# A nanobody against an MmgE/PrpD family protein

The target is an MmgE/PrpD family protein from Pseudomonadaceae.

Target sequence: MQFDPNTAIVKAVELTTAHLTKPDMQLLQSLADQYAASSVPPTVMAHLYGAVIAIGALTVEAIKAAGCSSQLGAILDGCLRDGEVMYLAFDSTGPFVEGLEEFDW

Starting nanobody, numbered sequentially along the chain: QVQLAESGGGLVQAGGSLRLSCAASGRTSDLFVMGWFRQAPGKERDFVAGILVLVGSTYYADSVKGRFTITRDNYKNTLYLQMDSLKPEDTAVYYCKGFYYDSDTYSLDDVWGQGTLVTVSS

Modelled complex:
Amino acid sequence: MQFDPNTAIVKAVELTTAHLTKPDMQLLQSLADQYAASSVPPTVMAHLYGAVIAIGALTVEAIKAAGCSSQLGAILDGCLRDGEVMYLAFDSTGPFVEGLEEFDW
Amino acid sequence: QVQLAESGGGLVQAGGSLRLSCAASGRTSDLFVMGWFRQAPGKERDFVAGILVLVGSTYYADSVKGRFTITRDNYKNTLYLQMDSLKPEDTAVYYCKGFYYDSDTYSLDDVWGQGTLVTVSS
Repeated sequence: MQFDPNTAIVKAVELTTAHLTKPDMQLLQSLADQYAASSVPPTVMAHLYGAVIAIGALTVEAIKAAGCSSQLGAILDGCLRDGEVMYLAFDSTGPFVEGLEEFDW
Repeated sequence: QVQLAESGGGLVQAGGSLRLSCAASGRTSDLFVMGWFRQAPGKERDFVAGILVLVGSTYYADSVKGRFTITRDNYKNTLYLQMDSLKPEDTAVYYCKGFYYDSDTYSLDDVWGQGTLVTVSS
């Protein structure tokens, strides 16, 4: 039997880390570190060059309650409104989106 | 299974200080993220300050940076907001919010406190 990846596709959004403020990236990294220090299943995972967020209403509210920027909040809300986005990924090589601010840090 | 109760609000003159407390009870070891929000008359509830409970990182709204300090006492399970150099625009009901892992449902859950009123007179 051969594995067919189309049997398990989910929707993800990928963006450049340039759409995050430096505090946003630090927040995502610290939240990921908190998951790593706990037995809580992670919904935020981060590394040196990016982060991945499993989209869910309470995860989004927790990121906002930790003080994310208004742009990160709006991106997260957009992913929730879509209803089918499972993951939001930020990567330093990710695509730029016209209309979003770019931050130099 | 977590309850939050705020206290410490009151009337204070501009330039003064207040310290708000948020006492957590129940399964407080499951707390993950906590924060302070405020709602001014006729406005939406806005973020003030947040803390990541396990790693201790803190975050602030720009309007309060340098004036407000969020801290947590792990032994008392109490979140604090020290508010210095208060301005009339800081007048609001202040709410504590917590996020915790509910091991009964295997999911994250949230809880709000009842709020405490802060009035800053000019």

All structures and outcomes here are computed predictions, not experimental measurements.

## CDR1 and the neighbouring loops

Trial 1 is p.Phe32Leu in the binder's CDR1. Phe32 rests against target Gln34, Tyr35 and Val40, with a backbone hydrogen bond to Gln34. Is the variant predicted to bind better or worse than the start?

Result: Far worse, with no reliable placement on the target. In this setting, leucine may be too small to replace the ring.

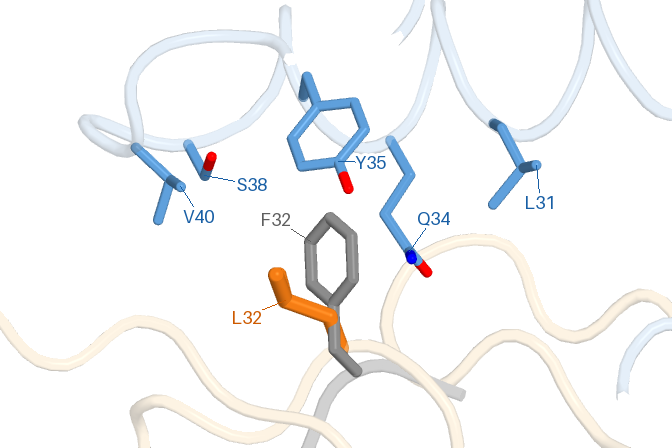
Binder p.Phe32Leu near target Gln34, Tyr35 and Val40, with the old side chain gray, the new one orange and target residues blue. Here and below, any dashes link polar atoms that lie close in one sampled model; a bond that most other predictions lack is treated as absent in the text.

Trial 2 pairs p.Gly35Leu in CDR1 with p.Val55Ile in CDR2. Gly35 grazes target Ala65, while Val55 contacts target Asp33 and Gln34, making a backbone hydrogen bond to the latter. True or false: the pair favors predicted binding.

Result: False; it strongly disfavors it. No dependable complex emerges. Both changes add bulk, so either could crowd the interface.

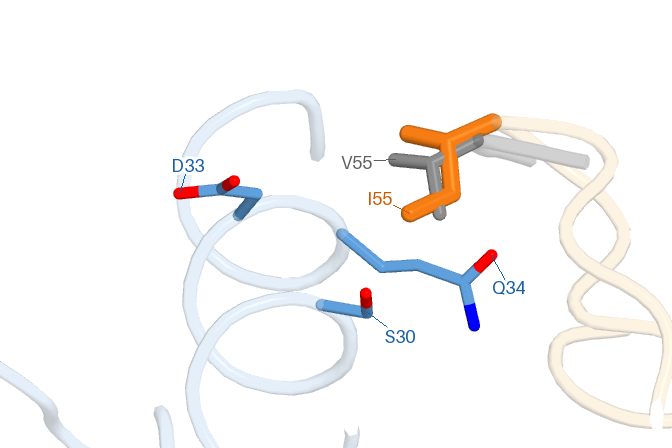
Binder p.Val55Ile beside target Ser30, Asp33 and Gln34.

Trial 3 combines p.Gly35Phe, near target Ala65, with p.Phe99Leu in CDR3. Phe99 lies on target Glu61, Ala62 and Ala65. How is the computed favorability of binding affected?

Result: It goes down, and the docking is uncertain. Adding one ring and removing another could each spoil the fit against this helix.

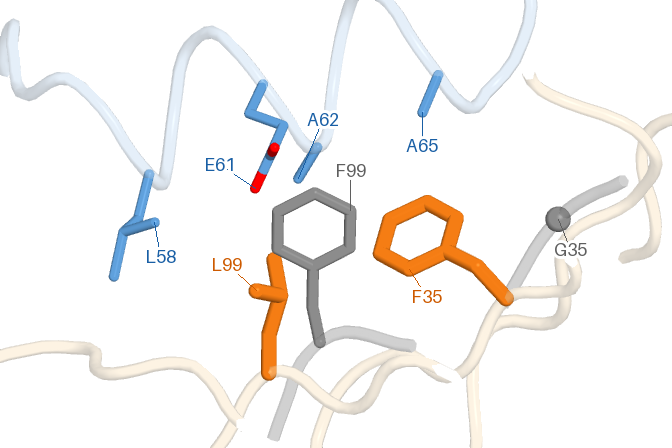
Binder p.Phe99Leu and p.Gly35Phe with target Leu58, Glu61, Ala62 and Ala65.

Trial 4 makes p.Val33Ile in CDR1, where valine touches target Ala66, and p.Val55Asp, beside target Asp33 and Gln34. These would impair predicted recognition. True?

Result: True, severely, and no convincing pose remains. Asp55 might repel target Asp33, or Ile33 might overfill its space.

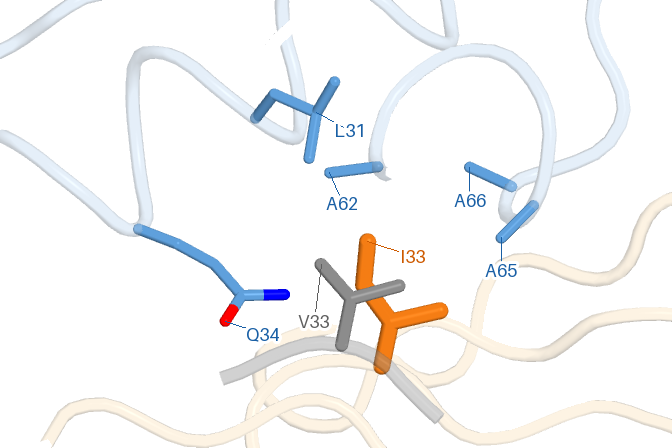
Binder p.Val33Ile near target Ala62, Ala65 and Ala66.

Trial 5 is p.Gly35Met alone, at the glycine that skims target Ala65. Should we expect stronger or weaker binding?

Result: Weaker; predicted binding drops and the placement is unreliable. Even a flexible side chain is costly, suggesting little room here, as the leucine and phenylalanine variants also hint.

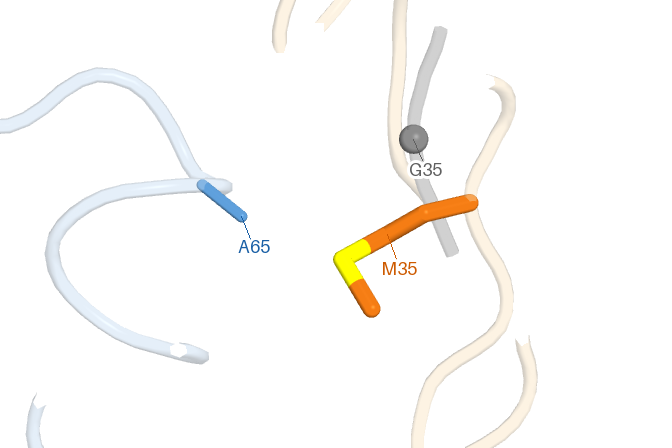
Binder p.Gly35Met beside target Ala65.

Trial 6, p.Phe99Trp, enlarges the ring lying on target Glu61, Ala62 and Ala65. True or false: this favors modelled binding.

Result: False; it disfavors it, leaving no trustworthy pose. Alanines let a flat ring approach a helix closely, and phenylalanine may already be the size that fits.

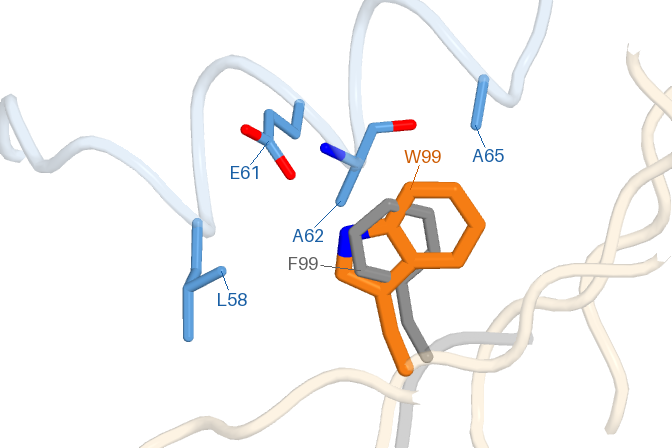
Binder p.Phe99Trp against target Leu58, Glu61, Ala62 and Ala65.

Trial 7 joins p.Phe32Met and p.Val55His, replacing two residues that contact target Gln34. What happens to the predicted favorability of binding?

Result: It falls, and the binder has no well-defined position. Losing the ring at 32 or gaining one at 55 could be responsible. The start remains the best design so far.

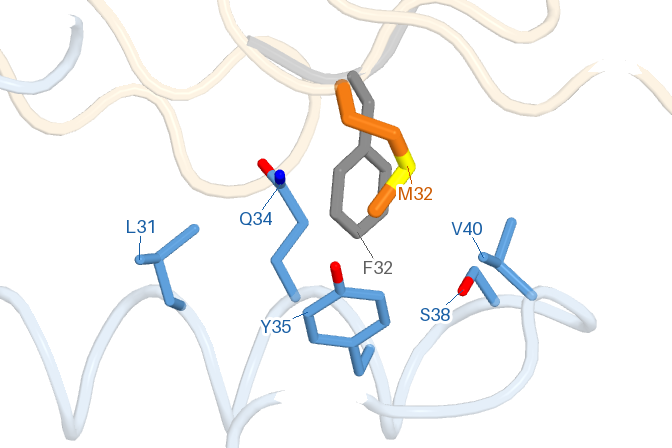
Binder p.Phe32Met near target Gln34, Tyr35 and Val40.

## CDR3 and the target loop around Val40

Trial 8 is p.Tyr101Leu in CDR3, where tyrosine leans on target Val40 and Pro41. This would impair predicted recognition. True?

Result: Not true; it improves, and the change is kept. Leu101 touches target Tyr35 and Val40, so a compact hydrophobic side chain probably nestles better between helix and loop. Binder Phe99 also reaches target Leu58. The gain comes despite binder Phe32 losing its hydrogen bond and Val40 contact, and binder Asp110 nearing the similarly charged target Glu61.

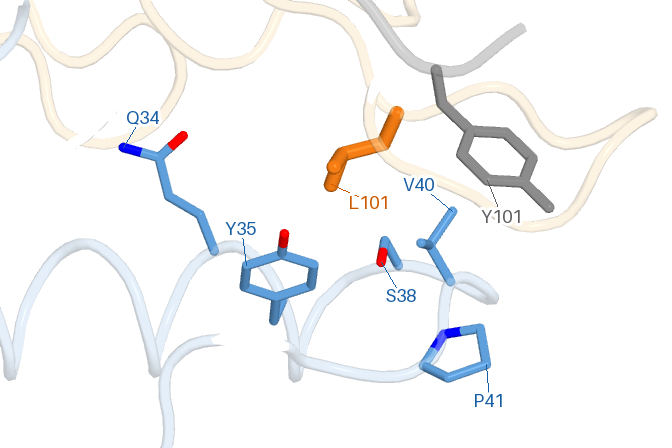
Binder p.Tyr101Leu among target Tyr35, Val40 and Pro41.

Trial 9 makes p.Tyr106Ser and p.Leu108Trp in CDR3. Tyr106 brushes target Ser39, Val40 and Pro41, and Leu108 sits on target Leu58. Is predicted binding better or worse than for the best design so far?

Result: Much worse, with no credible docking. Tryptophan may be too large, or serine may leave the target loop uncovered.

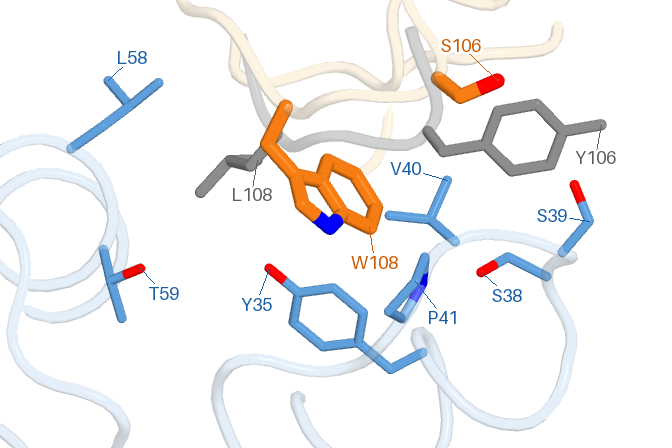
Binder p.Leu108Trp and p.Tyr106Ser, laid onto the earlier design's pose, with target Val40, Pro41, Leu58 and Thr59.

## Around the helix bearing Gln34

Trial 10 pairs p.Leu52Ile in CDR2 with p.Asp102Asn in CDR3. Leu52 contacts target Leu31, and Asp102 grazes target Val40. True or false: the pair favors computed binding.

Result: True, and both changes carry forward. Ile52 meets target Ser30 and Ala66, Asn102 still only skims Val40, and binder Phe32 regains its hydrogen bond to Gln34. Isoleucine's branching may help span the two helices, and removing a negative charge may suit this acidic target, but neither is tested alone.

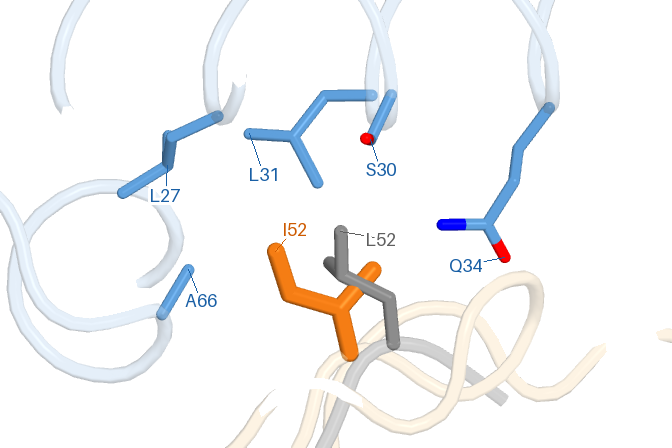
Binder p.Leu52Ile among target Ser30, Leu31 and Ala66.

Trial 11 combines p.Phe32Leu with p.Asn102Gln. Phe32 now contacts target Leu31, Gln34 and Tyr35, while Asn102 lightly touches target Val40. How does the modelled favorability of binding respond?

Result: It is essentially unaffected, and neither change is kept. Leu32 retains target Leu31 and Gln34 but loses Tyr35, and the binder's own Leu31 takes over the backbone hydrogen bond. Gln102 remains peripheral. Compared with trial 1, the altered surroundings apparently make the ring less necessary.

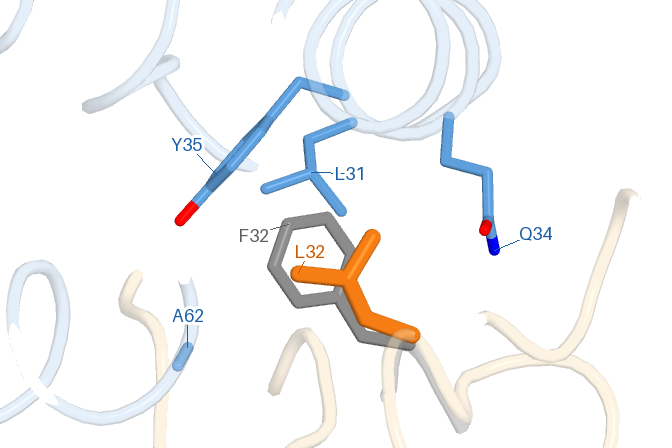
Binder p.Phe32Leu beside target Leu31, Gln34 and Tyr35.

Trial 12 makes p.Leu54Gly in CDR2 and p.Thr105Lys in CDR3. Leu54 rests on target Asp33 and Gln34, whereas Thr105 has no lasting contact. These would impair predicted recognition. True?

Result: Not true; it holds about steady, and the pair is not adopted. Gly54 just brushes Gln34, and Lys105 finds no steady partner. Leucine probably gains little from lying on these polar residues.

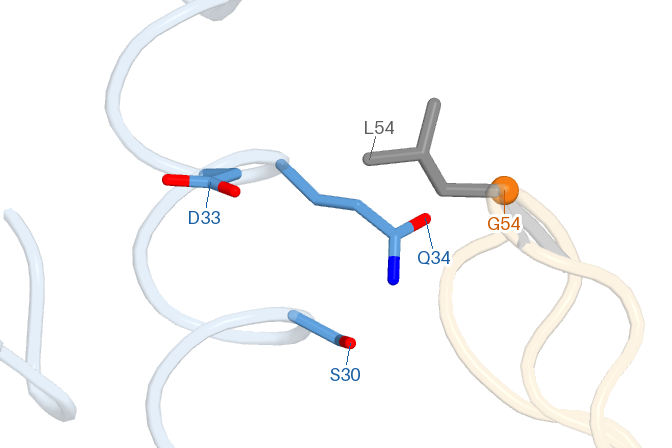
Binder p.Leu54Gly near target Ser30, Asp33 and Gln34.

Trial 13 introduces p.Gly50Asp and p.Leu54Asp in CDR2. Gly50 skims target Ala65, and Leu54 touches target Asp33 and Gln34. Is the variant expected to bind better or worse?

Result: Far worse, and no reliable complex forms in the prediction. Asp50 could bury a charge against alanine, while Asp54 could repel target Asp33.

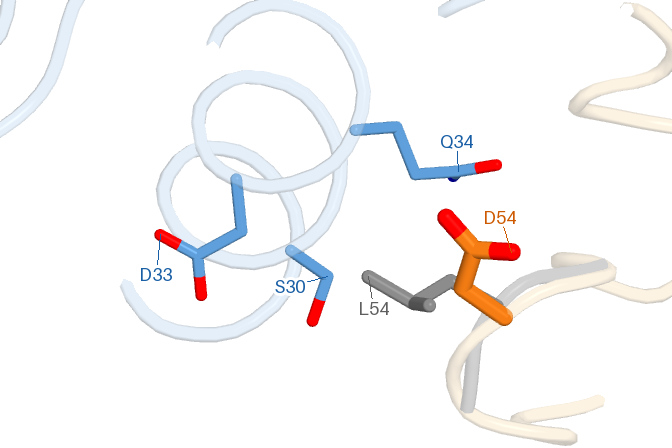
Binder p.Leu54Asp, laid onto the earlier design's pose, near target Ser30, Asp33 and Gln34.

## The Leu58 patch and the CDR2 tip

Trial 14 pairs p.Asn102Leu, at the edge of target Val40, with p.Leu108Phe. Leu108 contacts target Leu58 and Thr59. True or false: this favors predicted binding.

Result: False; it heavily disfavors it. Both new residues keep the old contacts, and binder Phe37 and Phe47 gain some around target Ala65 to Gly67. However, binder Phe32 loses target Tyr35 and its hydrogen bond to Gln34. The added bulk may shift the binder, though the contacts do not clearly explain so large a drop.

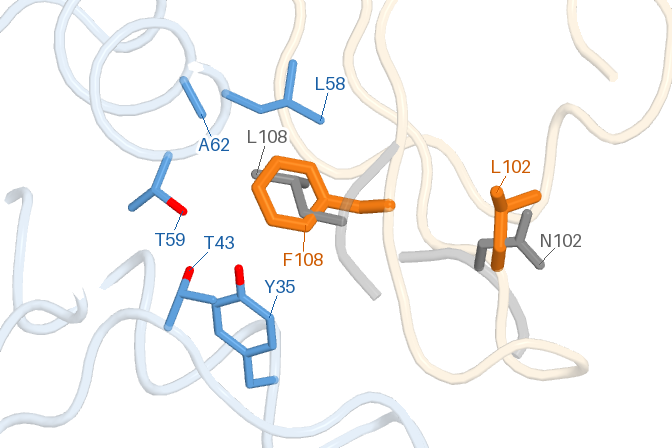
Binder p.Leu108Phe and p.Asn102Leu with target Tyr35, Leu58 and Thr59.

Trial 15 is p.Leu108Tyr alone, again at target Leu58 and Thr59. How is the computed favorability of binding affected?

Result: It falls sharply, with no dependable pose. Together with the tryptophan and phenylalanine variants, this suggests that the site accommodates leucine better than an aromatic ring.

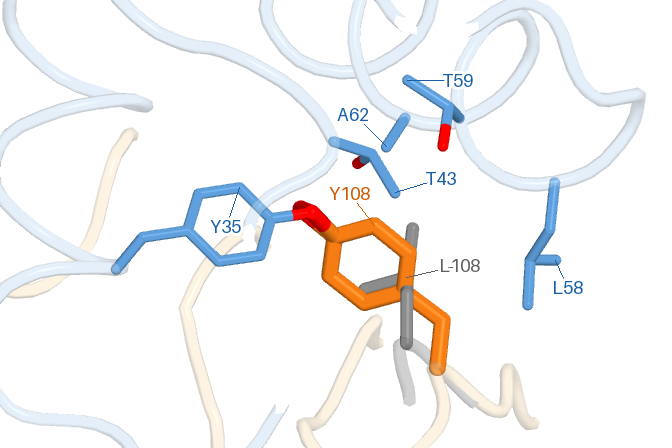
Binder p.Leu108Tyr near target Tyr35, Leu58 and Thr59.

Trial 16 combines p.Leu54Gly and p.Val55Ser. Leu54 lies on target Asp33 and Gln34, and Val55 now touches target Ser30. These would impair predicted recognition. True?

Result: Not true; it improves, and both are kept. Gly54 makes a backbone hydrogen bond to Gln34, while Ser55 only grazes Ser30. Two small residues may let the backbone settle against this polar surface. Gly54 brings no gain alongside Lys105 in trial 12, so the pairing with serine may matter.

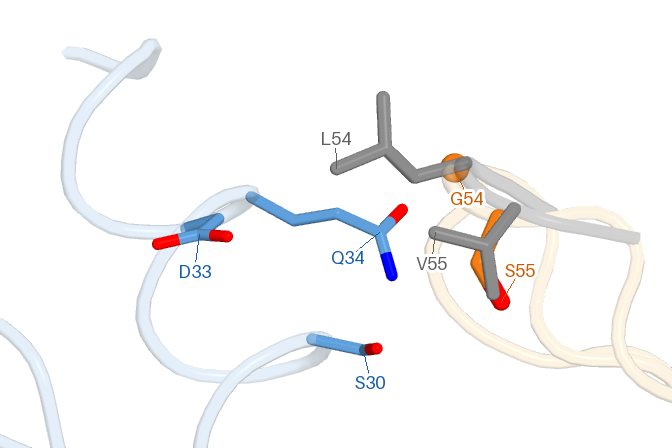
Binder p.Leu54Gly and p.Val55Ser beside target Ser30, Asp33 and Gln34.

## The whole interface

The best design overall carries p.Leu52Ile, p.Leu54Gly, p.Val55Ser, p.Tyr101Leu and p.Asp102Asn. It is predicted to bind far better than the start, with a confidently modelled interface.

Final sequence: QVQLAESGGGLVQAGGSLRLSCAASGRTSDLFVMGWFRQAPGKERDFVAGIIVGSGSTYYADSVKGRFTITRDNYKNTLYLQMDSLKPEDTAVYYCKGFYLNSDTYSLDDVWGQGTLVTVSS

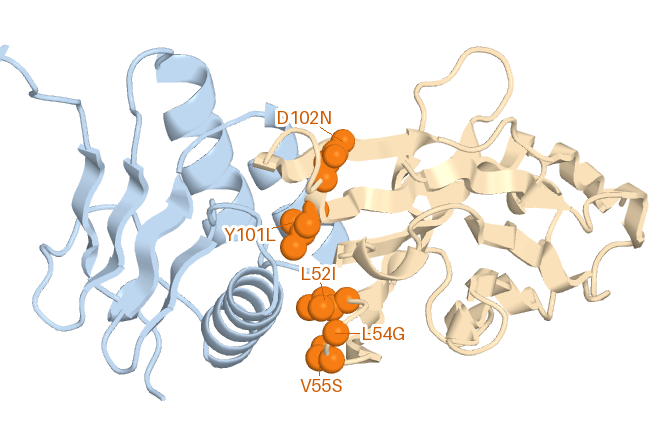
The final complex, with the target pale blue, the binder pale orange and side chains that differ from the start as orange spheres.

The predictions favor closely fitted hydrophobic side chains across the target's two helices. Binder Phe99 covers target Leu58, Glu61, Ala62 and Ala65, Leu101 meets Tyr35 and Val40, and Leu108 sits on Leu58 and Thr59. Binder Ile52 spans target Leu27, Ser30, Leu31 and Ala66, with Val33 on Ala65 and Ala66. Binder Phe32 covers target Leu31, Gln34 and Tyr35, although leucine is tolerated there in one setting.

For polar contacts, the predictions favor backbone hydrogen bonds from binder positions 32 and 54 to target Gln34, with small residues at 54 and 55. Binder Lys97, never varied, forms a salt bridge with target Glu61.

They argue against bulk at binder position 35, tryptophan at 99 and aromatic rings at 108. Aspartate at 50, 54 or 55 also looks unfavorable, though that evidence comes only from paired changes.